Mutation trials on a nanobody designed against a response regulator

The target was a response regulator from the Terrabacteria group: MPRILIADDSPAIRLLVKRHLQTDGHEVVEAADGPEALELGRNESFDLAILDQLMPGLKGIDVLQTWRSEGRDFPVVLLSGVDDHHAVVNSLSEGAADYIRKPFSPTELKARIDRILVTPA

The starting nanobody, numbered sequentially along its chain, was: QVQLVESGGGLVRTGGSLRLSCAASGSTSRNKYFKWYRQAPGLQREWIATIKPKGKTFYASSVEGRFTGSRENEETVYLYLNNLEPEDTAVYYCEVFVKETKREYWGQGTQVTVSS

All structures and changes in binding were computational predictions, and none was checked by experiment.

Trial 1 combined Tyr33Lys and Lys35Met in CDR1 with Phe97Leu in CDR3. Benchmarked against the starting design, the variant ranked far lower for predicted binding. Binder Tyr33 had hydrogen-bonded to target Asp33 and rested on the target's Pro56 and Gly57, while binder Lys35 and Phe97 touched that same loop. The variant could not be placed reliably on the target, so no single mutation could be blamed. The starting design remained the parent sequence.

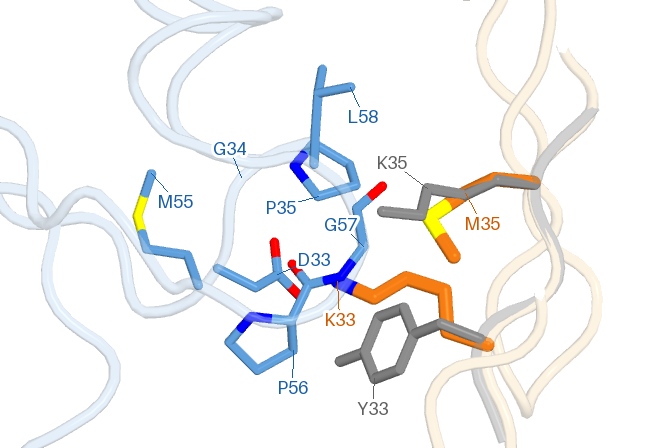
Tyr33Lys and Lys35Met laid onto the parent's pose, with old side chains gray, new ones orange and target residues, including Asp33, Pro56 and Gly57, blue. Only one of the repeated predictions is pictured each time, with dashes for its possible hydrogen bonds; the text follows the consensus of the predictions, so the two can differ.

Trial 2 made Thr50Tyr and Tyr59Met in CDR2 and Phe97Trp in CDR3. Put simply, the binder was predicted to stick much less tightly, and the set was dropped. Binder Thr50 had sat against target Pro35 and hydrogen-bonded to the backbone of target Gly57. A tyrosine ring may have been too large for that space, but the variant gave no dependable pose in which to check this.

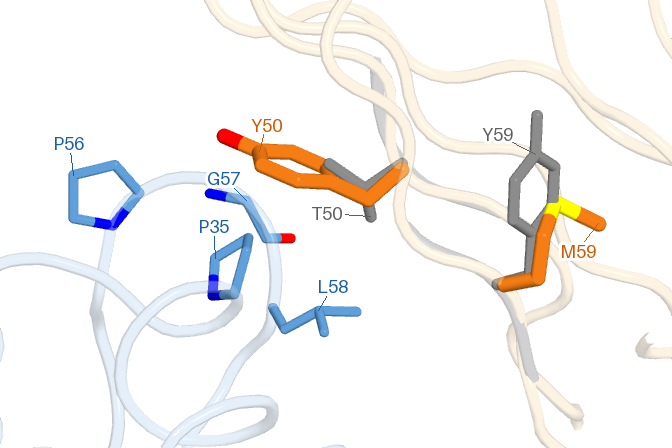
Thr50Tyr and Tyr59Met, shown with target Pro35, Pro56, Gly57 and Leu58.

Trial 3 tested Tyr59Glu alone. If the binder took on this mutation, its engagement with the target was expected to be impaired, so it was not kept. Position 59 hydrogen-bonded to target Arg42 through its backbone both before and after, and binder Lys52 gained a contact with target Pro35. These contacts did not explain the loss, though added negative charge may have suited this largely acidic site poorly.

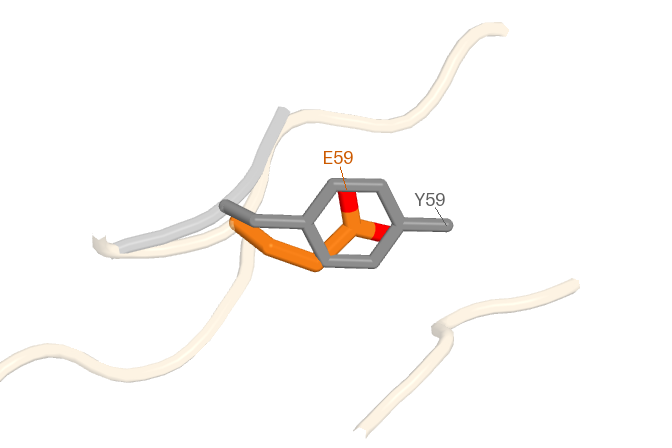
Tyr59Glu, with no target residue near enough to be drawn.

Trial 4 brought together Tyr33Leu and Lys35Arg in CDR1 and Phe58Tyr in CDR2. Once these were in the sequence, computed affinity was far lower, and the parent sequence stood. Binder Phe58 had lain against Pro35 and Glu39 on a target helix, but the variant's contacts could not be assigned with confidence. Leucine could not have kept the hydrogen bond from binder Tyr33 to target Asp33, which was one possible contributor.

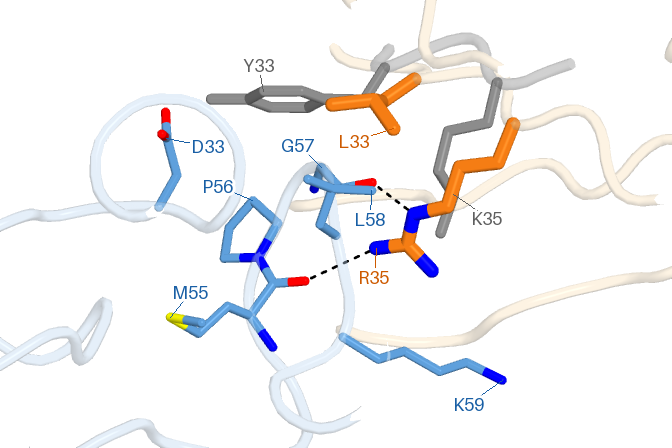
Lys35Arg and Tyr33Leu, shown with target Asp33 and the stretch from Met55 to Lys59.

Trial 5 introduced Lys35Gly, Tyr59Arg and Phe97Trp, one in each CDR. Compared with the parent sequence, the variant ranked higher for predicted binding. Where binder Phe97 had reached only target Pro56, the larger tryptophan ring spread over target Leu54, Met55 and Pro56. Binder Gly35 gave up the lysine's contact with target Gly57, and binder Arg59 kept the backbone hydrogen bond to target Arg42. Broader nonpolar contact plausibly helped, perhaps with glycine making room for it, but the contributions were not separated. All three mutations were carried into the new parent sequence.

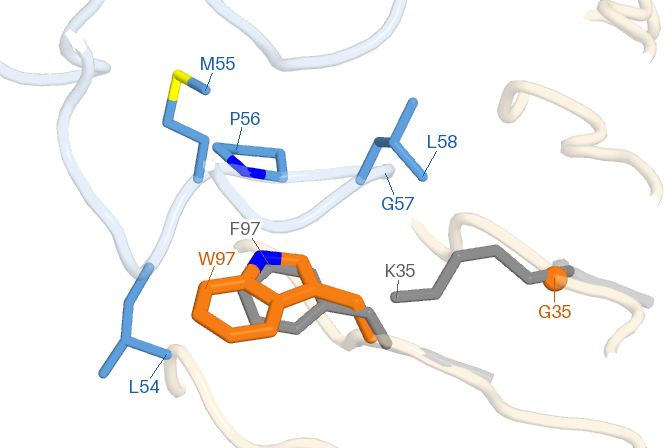
Phe97Trp and Lys35Gly beside the target loop from Leu54 to Leu58.

Trial 6 made Tyr33Trp, Thr50Arg and Trp97Val. In short, the modelled binder held the target far less tightly, and none was retained. The three original side chains had all pressed on the target loop around Pro56 and Gly57. No trustworthy pose emerged afterwards, so crowding at binder positions 33 and 50 and lost coverage at 97 were only possible explanations.

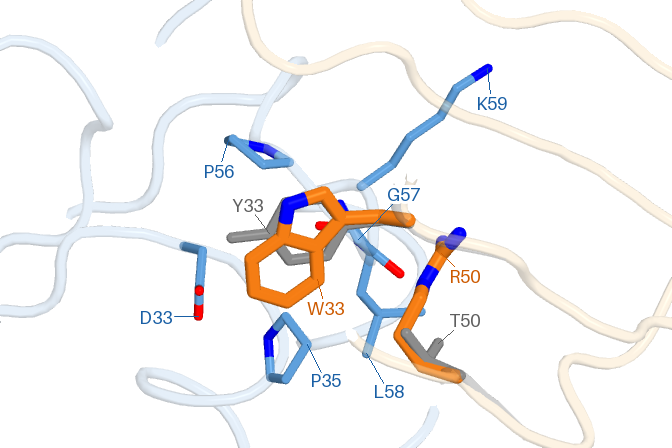
Tyr33Trp and Thr50Arg laid onto the parent's pose, with target Asp33, Pro35 and Pro56 to Lys59.

Trial 7 tested Thr50Ile in CDR2. With the binder taking on this mutation, its engagement was predicted to be enhanced. Isoleucine gave up the hydrogen bond to the backbone of target Gly57, but stayed against target Pro35 and Gly57 and also reached Leu58. In the binder's framework, Trp47 gained a hydrogen bond to target Thr66. The spot seemed to reward a compact hydrophobic side chain more than a polar bond. Thr50Ile joined the parent sequence.

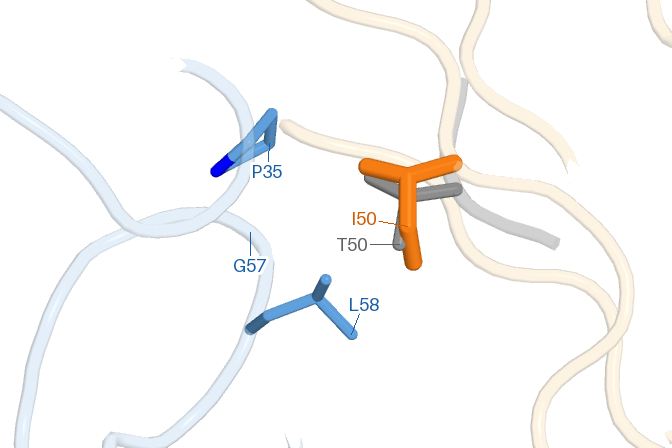
Thr50Ile among target Pro35, Gly57 and Leu58.

Trial 8 combined Tyr33Phe and Ile50Tyr with Glu104Tyr in CDR3. Once they were in place, predicted affinity fell sharply, and the set was discarded. The mutations removed the hydroxyl facing target Asp33, put a bulky ring where isoleucine had fitted, and took away the charge that had formed a salt bridge with target Lys59. Any of these could have mattered, and the variant's position on the target was too uncertain to tell.

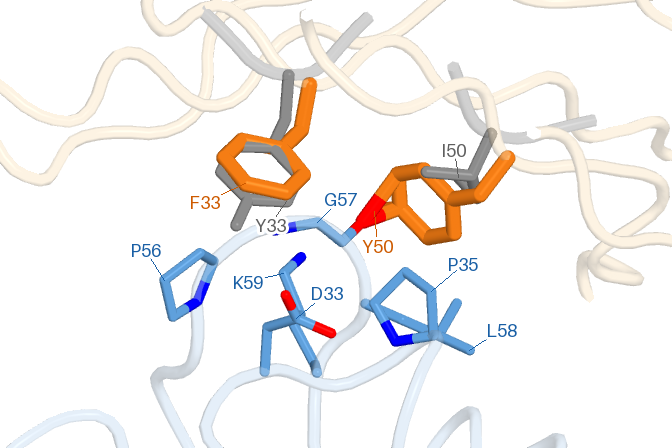
Ile50Tyr and Tyr33Phe, shown with target Asp33, Pro35 and Pro56 to Lys59.

Trial 9 isolated Phe58Tyr. Set against the parent sequence, the variant ranked about equally for predicted binding. Either ring lay against target Pro35 and Glu39, and the added hydroxyl found no new partner, suggesting that the ring itself supplied the contact. This also made Phe58Tyr a less likely cause of the drop in trial 4. The parent sequence kept phenylalanine.

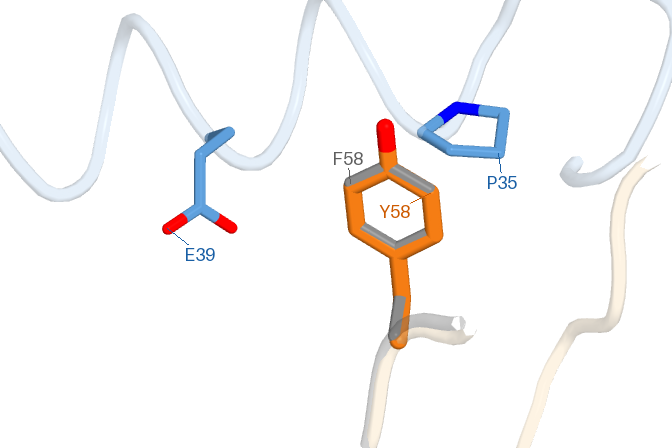
Phe58Tyr next to target Pro35 and Glu39.

Trial 10 made Tyr33His, Phe58Ile and Arg59Lys. Put plainly, these were predicted to make the binder stick less tightly, and they were left out. Binder His33 still hydrogen-bonded to target Asp33 and covered target Pro56 and Gly57, with its other packing shifted from Asp33 to Pro35. Binder Ile58 and Lys59 kept their predecessors' partners, while binder Lys52 lost a salt bridge that it made to target Glu36 in the parent. Smaller side chains at 33 and 58 may have filled the surface less well, but the cause was not isolated.

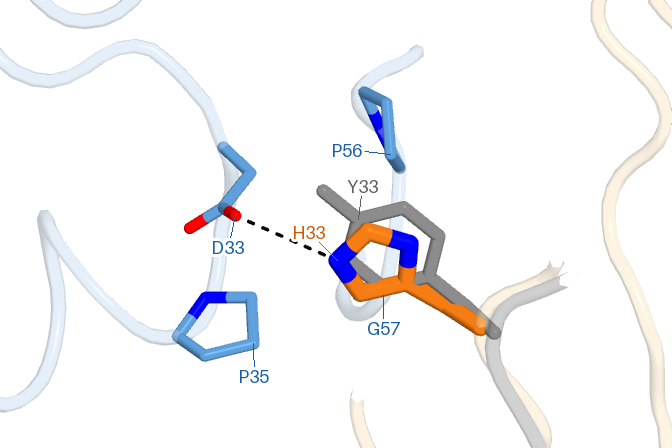
Tyr33His with target Asp33, Pro35, Pro56 and Gly57.

Trial 11 tested Ile50Gln. If the binder adopted it, engagement was expected to be severely impaired, so isoleucine stayed. Glutamine still touched target Gly57 and Leu58 but no longer Pro35, and the hydrogen bond from binder Trp47 to target Thr66 disappeared. New contacts from binder Lys52 to target Pro35 and from the binder's Ser61 backbone to target Glu70 did not compensate. Burying a polar amide without a partner in this nonpolar spot was probably costly.

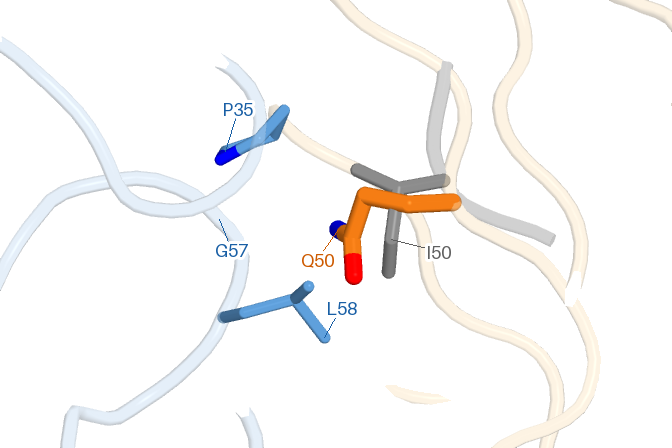
Ile50Gln among target Pro35, Gly57 and Leu58.

Trial 12 made Trp97Tyr in CDR3. Once it was in the sequence, computed affinity was essentially unchanged. In this parent the tryptophan touched only target Pro56, and tyrosine did the same, so either aromatic ring appeared adequate against the proline. The salt bridge from binder Lys52 to target Glu36 was lost again, here without evident cost, which suggested that it mattered little. Tryptophan was retained.

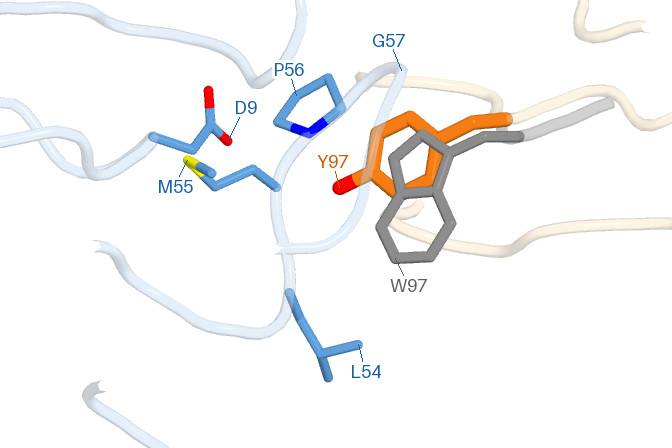
Trp97Tyr with target Asp9 and Leu54 to Gly57.

Trial 13 tested Lys52Ser in CDR2. Benchmarked against the parent sequence, the variant ranked far lower for predicted binding and was set aside. The lysine had formed salt bridges with target Asp33 and Glu36, whereas the short, neutral serine made no lasting contact. A long, positively charged side chain seemed important at this acidic patch, and trial 12 pointed to Asp33 as the more valuable partner.

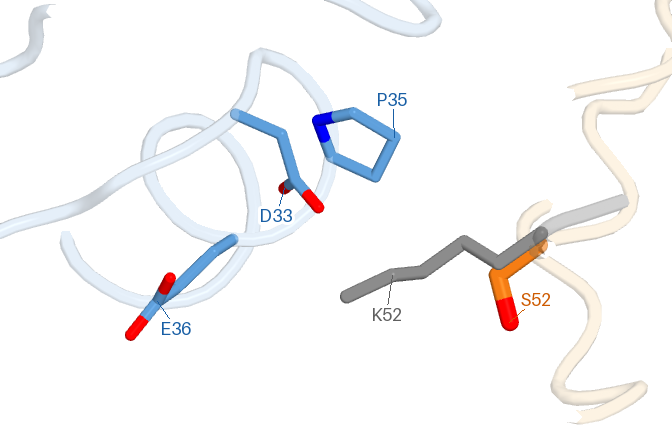
Lys52Ser with target Asp33, Pro35 and Glu36.

Trial 14 combined Tyr33Arg, Phe58Tyr and Glu104Asp. In simple terms, the binder was predicted to hold on far more weakly, and the parent sequence was unchanged. No reliable complex was obtained. Since Phe58Tyr had been neutral alone, suspicion fell on the other two. Arginine offered a charge for target Asp33 but lacked the aromatic ring that had covered target Pro56 and Gly57, and aspartate may have been too short to reach target Lys59.

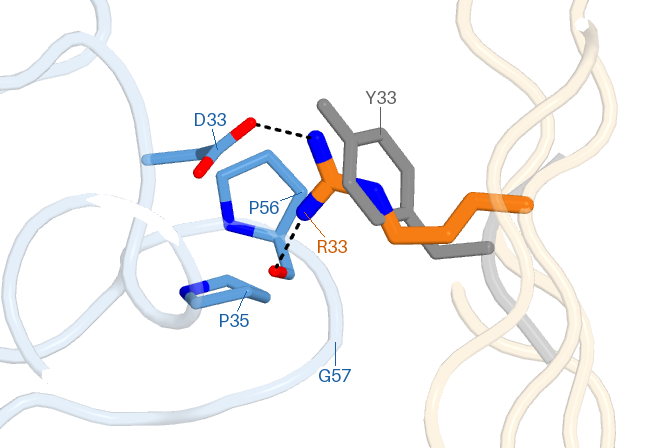
Tyr33Arg with target Asp33, Pro35, Pro56 and Gly57.

Trial 15 made Lys102His in CDR3. If the binder carried this mutation, its engagement was expected to be preserved. Binder Lys102, which had formed a salt bridge with target Asp9 in the starting design, only grazed it in this parent. Histidine made a hydrogen bond there with no clear benefit, perhaps because water competed for the same polar groups. Lysine was kept.

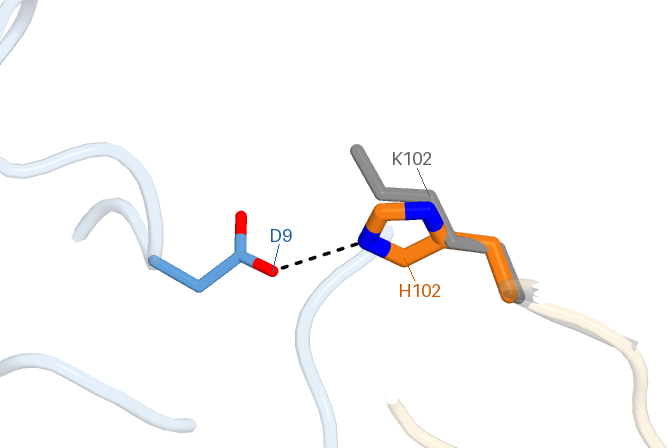
Lys102His beside target Asp9.

Trial 16 combined Tyr33Phe and Arg59Ile with Lys99Trp in CDR3. With these in the sequence, predicted affinity was far lower, and they were not adopted. Binder Phe33 kept the tyrosine's packing but lost the hydrogen bond to target Asp33, and binder Ile59 scarcely reached target Arg42. Binder Trp99 met target Pro56, where lysine had made no stable contact, and binder Lys102 regained its salt bridge with target Asp9. The lost hydrogen bonds may have outweighed these gains, although none of the three mutations was tested alone.

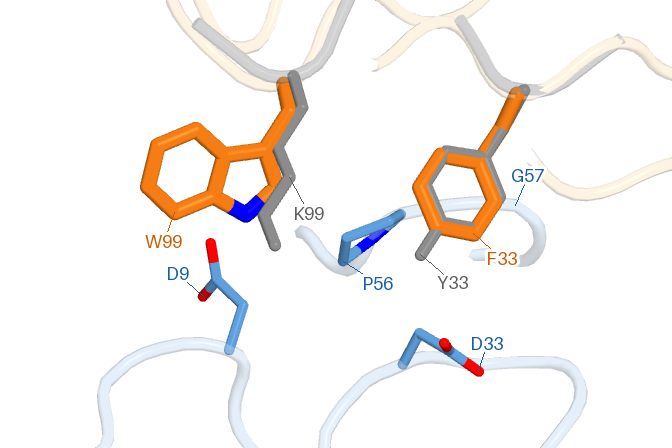
Tyr33Phe and Lys99Trp with target Asp9, Asp33, Pro56 and Gly57.

The best design overall came from trial 7 and carried Lys35Gly, Thr50Ile, Tyr59Arg and Phe97Trp. It ranked far above the start for predicted binding, and its interface was modelled with confidence.

Its sequence was: QVQLVESGGGLVRTGGSLRLSCAASGSTSRNKYFGWYRQAPGLQREWIAIIKPKGKTFRASSVEGRFTGSRENEETVYLYLNNLEPEDTAVYYCEVWVKETKREYWGQGTQVTVSS

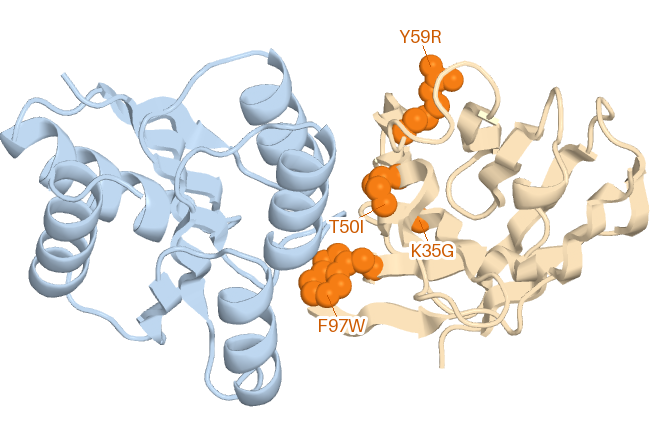
The whole final complex, with the target pale blue, the binder pale orange and side chains that differ from the start as orange spheres.

The predictions favored a binder that covered the target's Pro35 and its Pro56 to Leu58 loop with nonpolar surface while pairing with the charges around them. The clearest evidence came from single mutations. Binder position 50 did best with compact, hydrophobic isoleucine, and position 52 needed the reach or positive charge of lysine near target Asp33. Tyrosine at binder position 33 supplied both a ring and a hydrogen bond, and every variant replacing it fared worse, though always alongside other mutations.

Aromatic rings suited binder positions 58 and 97, with tyrosine an equal substitute at either. Binder Gly35, Arg59 and Trp97 were favored as a set, with position 59 holding target Arg42 through its backbone. Binder Glu104 paired with target Lys59, framework Trp47 met target Leu38, Leu58 and Thr66, and framework Ser61 bonded to target Glu70, though none of these was probed alone. The predictions argued against glutamine at binder position 50, serine at 52 and glutamate at 59, and less directly against bulky residues at 50 or any replacement of Tyr33.